Sequence variants of a nanobody against a BrnT family toxin

Target, a BrnT family toxin from Betaproteobacteria: MKYEFDPVKNASNIIKHGLSLEDAQWLEWETAYILEDTRKAYPERRYQALGLIEERLHMLVFCMPDSQTIRVISLRKANRREVKIYAENS

Starting nanobody (each chain numbered sequentially): EVQLVESGGGLVQPGGSLTLSCAASGFTLDNKFTAWYRQAPGKKRELVAGIILDGLTRYMDSVKGRFTISRDNAKNSVYLQMNSLRAEDTAVYYCATTISRFWASVKNEASYDLWGQGTLVTVSS

The two are predicted to dock like this:
């Protein structure tokens, strides 16, 4: 699985959330909860993932340009509401 | 009416290969969590392999390197290629998918709300 991101979005994510988009490669997919992001009519399908990175829950927004590539759009620590969603589905 | 129909089960010798198919009708498998589960007699049902999105796949440890899950969106079908089969792989194999639009995880059996009838795989000498 290859990870990619737009460097401009990475710089913005670091400023906004203190996290590099590179850190998405450490997300535990096996225990992640995923929802298609339909809040907007995006030009490609986007997804939200609630998953653990180093035992801390994170929110990842991503798309898949192909079956072997994850394009990382944003990454942040999960908020209280999202922690509740994760706990209720576990 | 929405359905999943498994096929391709049968009797095979140890070391043999088998391809299971899961055809969906009444909805599209594209963009859905789909998994193969299996249940041996007297045992609880267990995840074998899952396909999350666009090729994100997960396997139980005992089948890694032997089994391959794949999806063909044009045929609205998911497949399980089973190689190097062992007696312990004998089970009824079920296809399952998520059709509800809420948070889902590949490992959580409760995420799968549509199940097929199962296809029997017997590995015997």
């Amino acid at each position: 699985m290859k990870y990619e991101f737009d460097p401009v979005k990475n710089a913005s994510n670091i400023i906004k959330h203190g996290l590099s988009l590179e850190d998405a490669q450490w997300l535990e997919w096996e225990t992640a909860y995923i929802l298609e992001d339909t809040r907007k009519a995006y030009p490609e399908r986007r997804y939200q993932a609630l998953g653990l990175i180093e035992e801390r829950l994170h929110m990842l927004v991503f798309c898949m340009p192909d079956s072997q590539t994850i394009r990382v759009i944003s990454l942040r620590k999960a908020n209280r509401r999202e922690v509740k969603i994760y706990a209720e589905n576990s | 009416e929405v359905q999943l129909v498994e096929s391709g089960g049968g009797l095979v010798q140890p070391g043999g290969s088998l391809t299971l198919s899961c055809a969906a009708s009444g909805f599209t498998l594209d963009n859905k969590f789909t998994a193969w589960y299996r249940q041996a007699p007297g045992k609880k049902r267990e995840l074998v392999a899952g396909i999350i999105l666009d090729g994100l796949t997960r396997y139980m440890d005992s089948v890694k390197g032997r089994f391959t899950i794949s999806r063909d969106n044009a045929k609205n079908s998911v497949y399980l290629q089973m190689n190097s089969l062992r007696a312990e792989d004998t089970a009824v194999y079920y296809c399952a998918t998520t059709i509800s639009r809420f948070w889902a995880s590949v490992k959580n059996e409760a995420s799968y709300d549509l199940w097929g009838q199962g296809t029997l795989v017997t590995v015997s000498s």

All structures and effects on binding described here were predicted by computation, not measured.

Variant 1. L56M, in CDR2, greatly improved predicted binding and gave the new working design. Leucine had packed against target M1, W29 and M64; methionine kept these contacts and also reached I70. Its longer, flexible side chain probably filled this hydrophobic patch better.

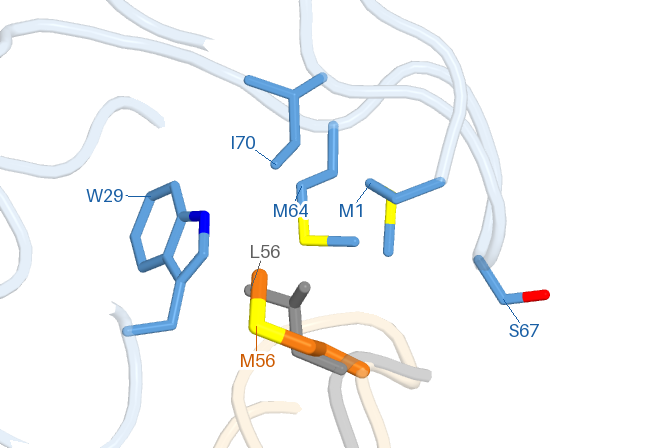
L56M with target M1, W29, M64 and I70 (old side chain gray, new orange, target blue). Throughout, dashed lines are the polar contacts of just the one model drawn; a bond that most other predictions lack is treated as absent in the text.

Variant 2. D54W, in CDR2, ranked far worse and was discarded. Aspartate had hydrogen-bonded to target Y47 and touched M64. Tryptophan traded that bond for contacts with target M1, W29, I34 and F62, but binder M56 lost M1 and M64, suggesting that the ring displaced a useful neighbor.

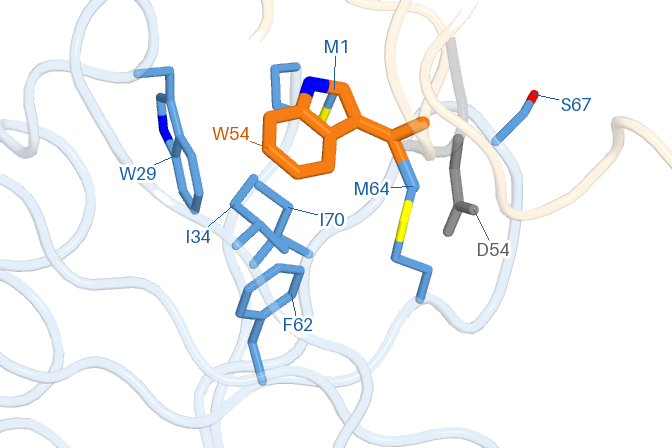
D54W with target M1, W29, I34, F62 and M64, the old binder overlaid on the new pose.

Variant 3. With G55A and M56L in CDR2 and K107R in CDR3, predicted binding was much weaker, and none was kept. Binder A55 met target S67, and R107 formed a salt bridge with target E30. However, leucine retained only target M1, and binder D54 lost its contacts. Reversing the first variant's edit probably contributed.

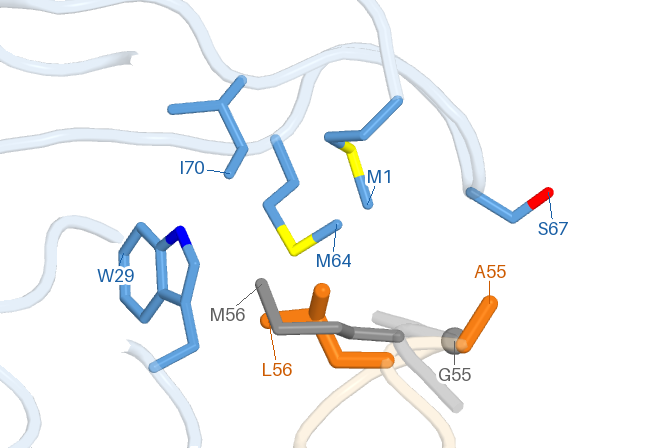
M56L and G55A with target M1, W29, M64, S67 and I70.

Variant 4. D30Q, R58L and R101L, in CDR1, CDR2 and CDR3 respectively, ranked better and entered the working design. In that order, they removed salt bridges to target R45 and E30 and a hydrogen bond to T38, leaving little contact. Binder N31 switched its hydrogen bond from target E36 to R45. These contacts did not explain the gain.

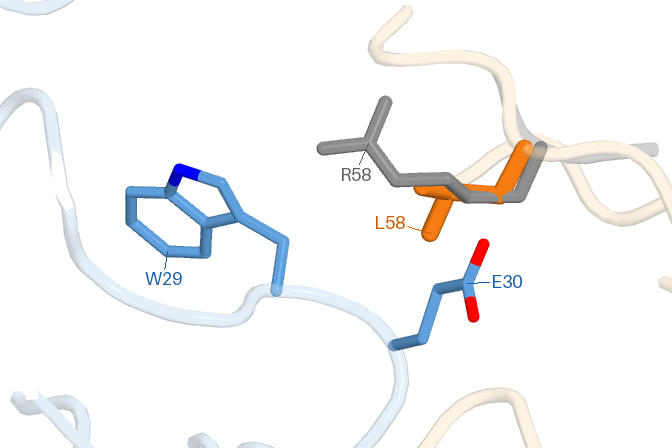
R58L beside target W29 and E30.

Variant 5. D54V in CDR2, with L101V and N108W in CDR3, reduced predicted binding and was set aside. Binder V54 could not hydrogen-bond to target Y47, while V101 remained marginal. Tryptophan still lay against target Y33 but lacked asparagine's bonds to that residue and the N89 backbone. Either polar loss could have mattered.

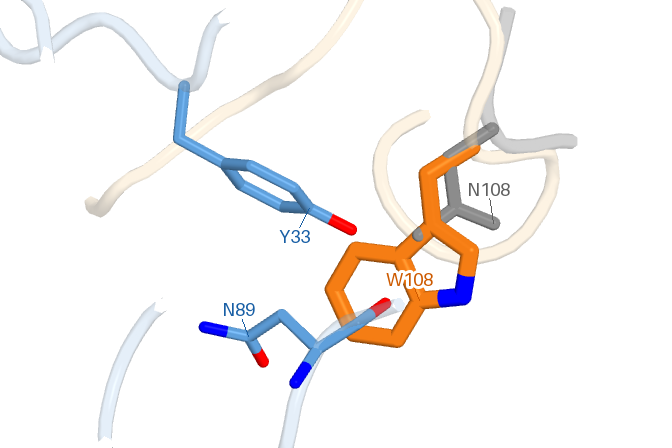
N108W beside target Y33 and N89.

Variant 6. M56V and L58Y in CDR2, with W103N in CDR3, ranked far worse and were dropped. The binder could not be placed reliably. Its W103 had packed against target Y33, I34, L35, Q48, L50 and I85, a surface that a small polar residue would be unlikely to cover, although this edit was not tested alone.

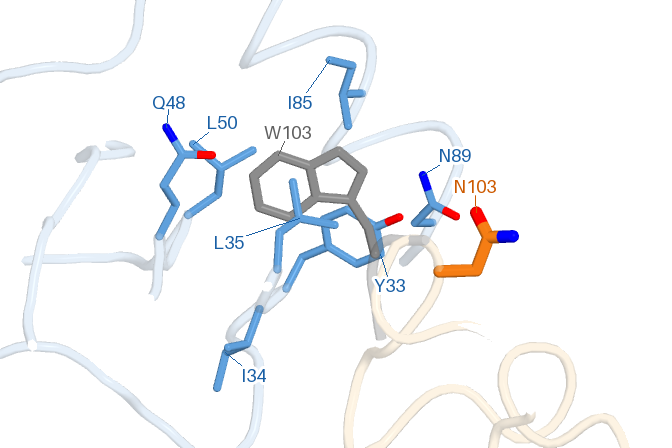
W103N with target Y33, I34, L35, Q48, L50 and I85.

Variant 7. N31V, Y59P and K107I, in CDR1, CDR2 and CDR3, were predicted to impair binding severely and were not retained. Valine removed hydrogen bonds to target R45 and Y47, and isoleucine removed a salt bridge to target E30. Proline, like tyrosine, hardly met the target but may have strained the binder's backbone.

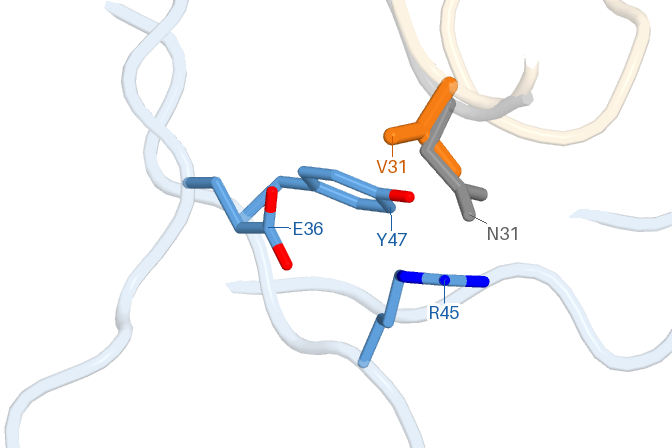
N31V with target E36, R45 and Y47.

Variant 8. The CDR2 pair L53Y and D54I made binding much less likely, by the model, and was rejected. Tyrosine kept leucine's partners, target I34, Y47, F62 and M64. Isoleucine gave up the bond to target Y47 and reached W29 and F62, while binder M56 lost target M1 and M64. As in variant 2, crowding was plausible.

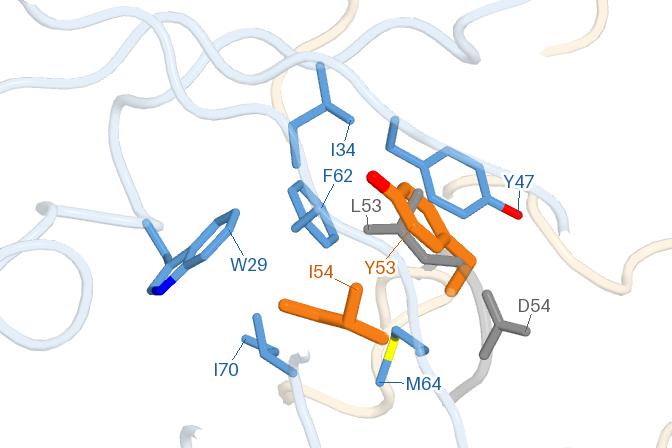
L53Y and D54I with target W29, I34, Y47, F62 and M64.

Variant 9. Q30D, in CDR1, left predicted binding essentially unchanged, so glutamine stayed. Aspartate restored the salt bridge to target R45, but binder N31 exchanged its bonds to target R45 and Y47 for one to E36, perhaps offsetting it. The gain in variant 4 therefore probably came from its other edits.

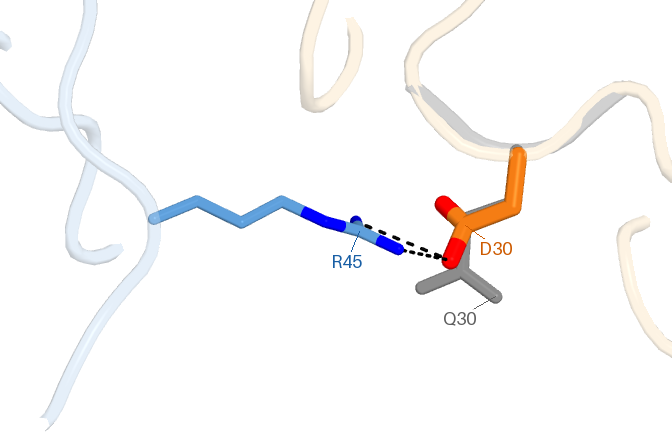
Q30D beside target R45.

Variant 10. L101R and F102R, in CDR3, strengthened predicted binding and joined the working design. Leucine had only grazed target L35, whereas binder R101 packed against it and hydrogen-bonded to target T38 and the E36 backbone. Binder position 102 remained at the fringe of target I34 and L35. The two contributions were not separated.

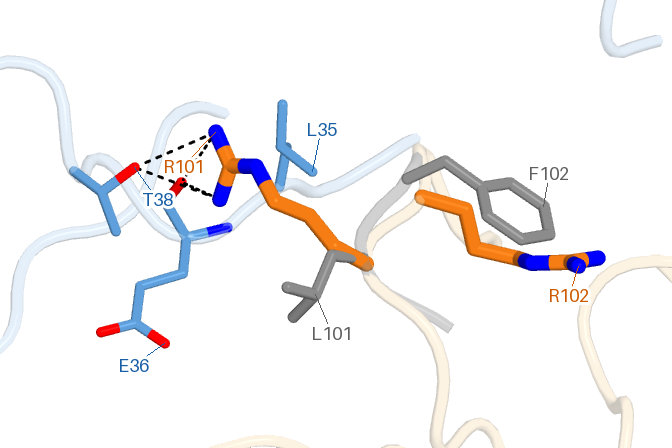
L101R and F102R with target L35, E36 and T38.

Variant 11. F33I in CDR1 and S105N in CDR3 ranked worse and were not adopted. Isoleucine still touched target I34, and asparagine preserved serine's bonds to the backbone of target E30 and A32. The cost may have arisen elsewhere: binder N31 lost its contacts, and binder K32 approached the like-charged target R45.

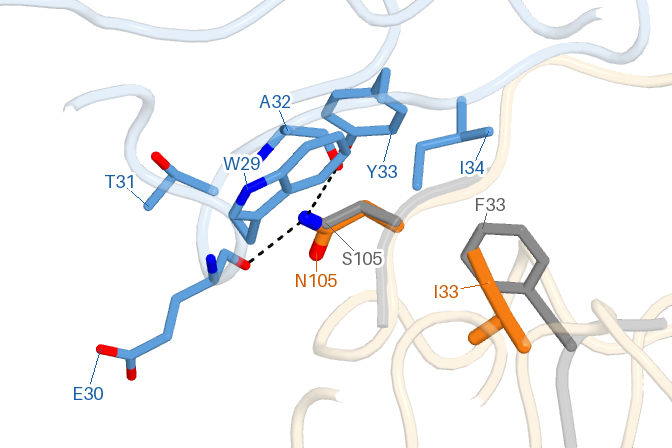
S105N and F33I with target residues W29 through I34.

Variant 12. L53K, in CDR2, sharply reduced predicted binding, and leucine was kept. Of target I34, Y47, F62 and M64, lysine contacted only Y47, which also lost its bond to binder N31. A charged side chain apparently suited this hydrophobic surface poorly.

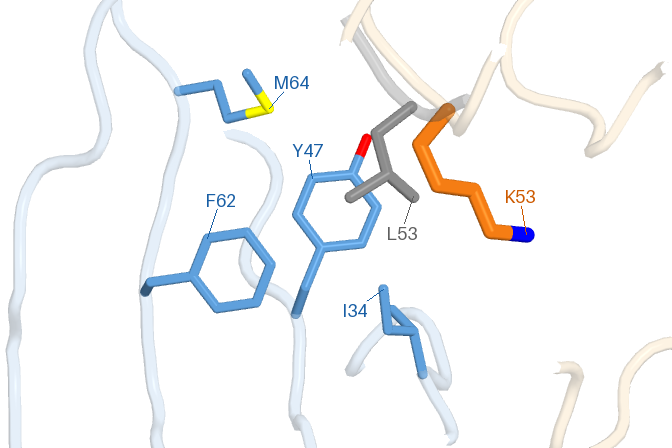
L53K with target I34, Y47, F62 and M64.

Variant 13. Predicted binding was weaker with A104W in CDR3, so alanine remained. The backbone-to-backbone hydrogen bond with target I34 survived, and tryptophan added packing there. However, binder N31 lost its hydrogen bonds and S105 its bond to target E30, suggesting that the extra bulk shifted the interface.

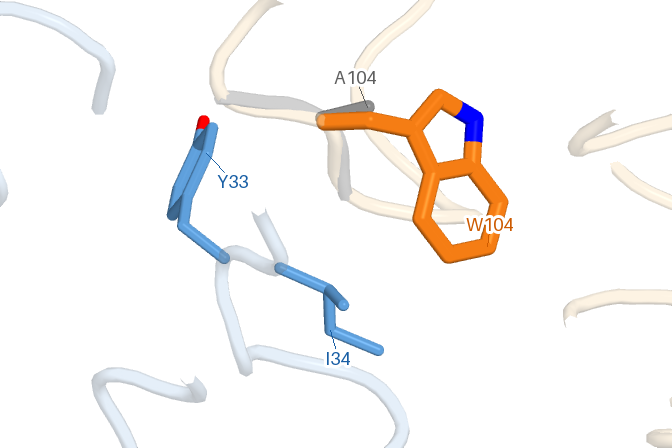
A104W beside target Y33 and I34.

Variant 14. R102S, in CDR3, ranked worse and was discarded. Neither side chain made much contact with the target, but neighboring binder R101 lost its hold on target L35 and the E36 backbone. R102 may have helped indirectly by positioning the loop.

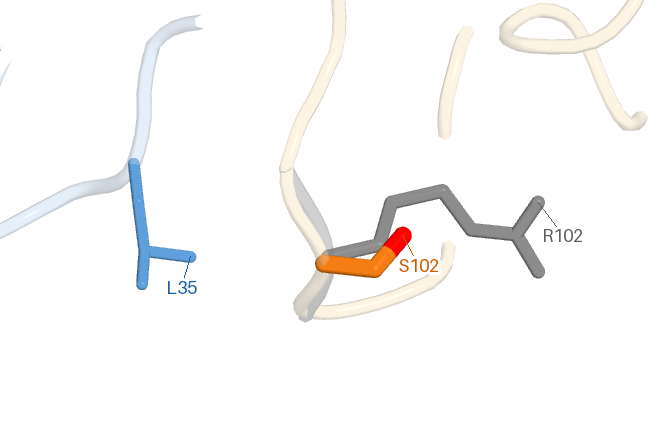
R102S near target L35.

Variant 15. M56W in CDR2, with S105I and V106Y in CDR3, greatly weakened predicted binding and was not kept. Tryptophan and tyrosine retained their predecessors' partners, but isoleucine, lacking a hydroxyl, lost the bonds to the backbone of target E30 and A32. Binder N31 and R101 also lost bonds. A new salt bridge from binder D54 to target R45 evidently did not compensate.

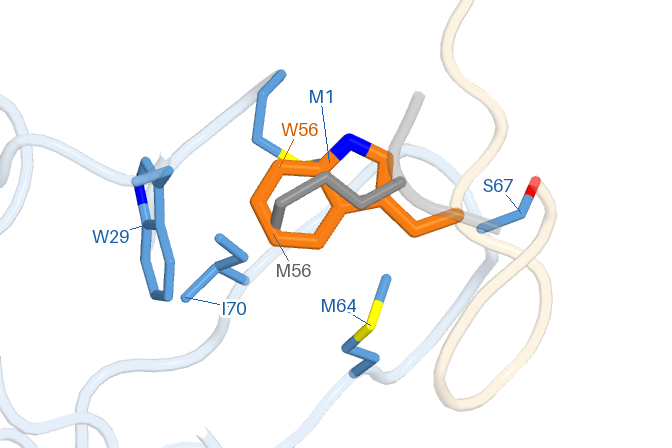
M56W with target M1, W29, M64 and I70.

Variant 16. N31S in CDR1 and R101T in CDR3 were predicted to impair binding and were dropped. Serine bonded to target R45 but no longer to Y47. Threonine only brushed target L35 and lost the bonds to E36 and T38. Both replacements may have been too short.

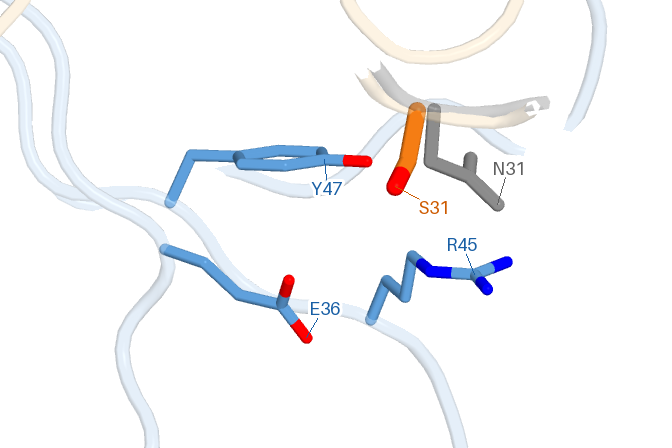
N31S with target E36, R45 and Y47.

Variant 17. G55L in CDR2, with A104L and S111Y in CDR3, ranked far worse and was rejected. No reliable complex emerged. The original small residues had lain near target S67, I34 and Y33, respectively, so added bulk may have obstructed docking, though no single edit could be blamed.

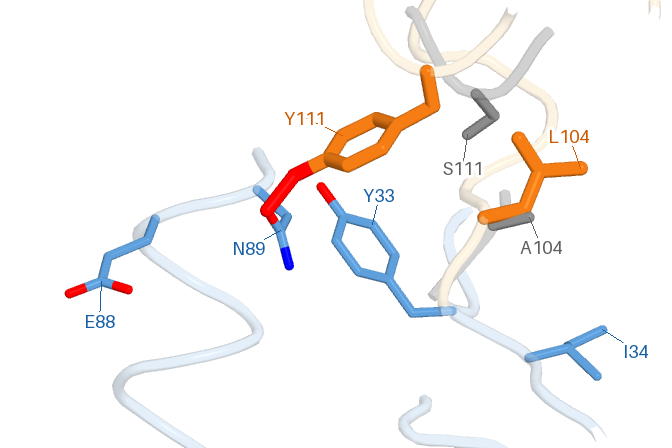
S111Y and A104L with target Y33, I34, E88 and N89.

Variant 18. R102Y, in CDR3, reduced predicted binding, and arginine stayed. Tyrosine only skimmed target I34, L35 and N89, while binder R101 lost its contacts with target L35, E36 and T38. As with serine, this suggested a supporting role for R102.

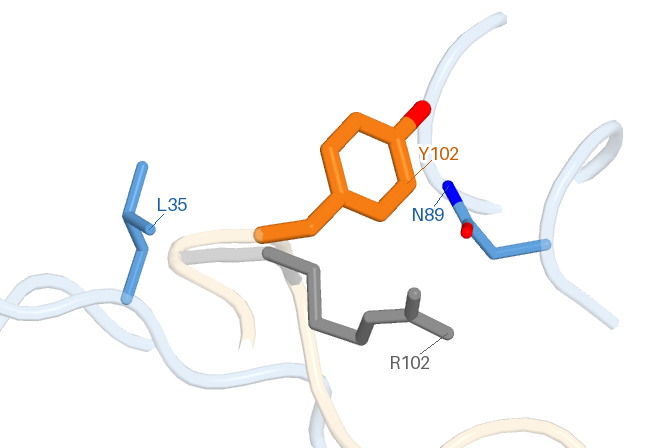
R102Y near target L35 and N89.

The best design overall was variant 10, which ranked far better than the start. It carried D30Q, L56M, R58L and F102R, with position 101 restored to arginine.

Final sequence: EVQLVESGGGLVQPGGSLTLSCAASGFTLQNKFTAWYRQAPGKKRELVAGIILDGMTLYMDSVKGRFTISRDNAKNSVYLQMNSLRAEDTAVYYCATTISRRWASVKNEASYDLWGQGTLVTVSS

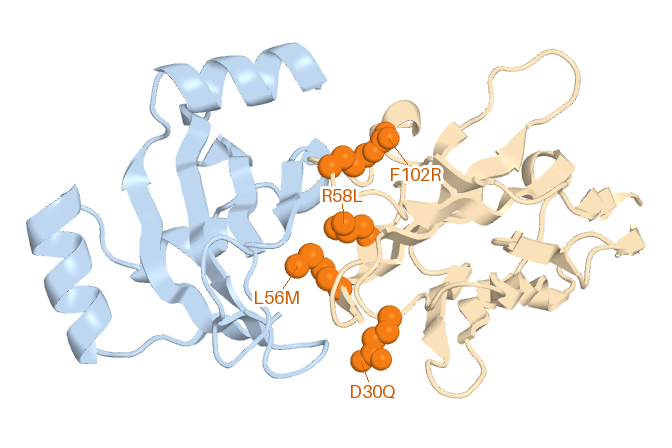
The final complex, with the target pale blue, the binder pale orange and side chains differing from the start as orange spheres.

Against this target, the predictions favored fitted hydrophobic packing bordered by hydrogen bonds. In CDR2, that meant leucine at 53 against target I34, Y47, F62 and M64, and flexible methionine at 56 reaching target I70, the clearest single gain. In CDR3, the large aromatic W103 covered the surface around target Y33 to L35, beside a small A104 bonded to the strand's backbone.

The favored polar residues were binder N31 and D54 at target Y47, R101 at target E36 and T38 with R102 alongside, S105 and K107 around target E30, and N108 at target Y33. Evidence for most of these, and for W103, came from combined edits. The predictions disfavored lysine at binder position 53, hydrophobic replacements at 54, bulk at 104, and extra packing gained at the expense of existing hydrogen bonds.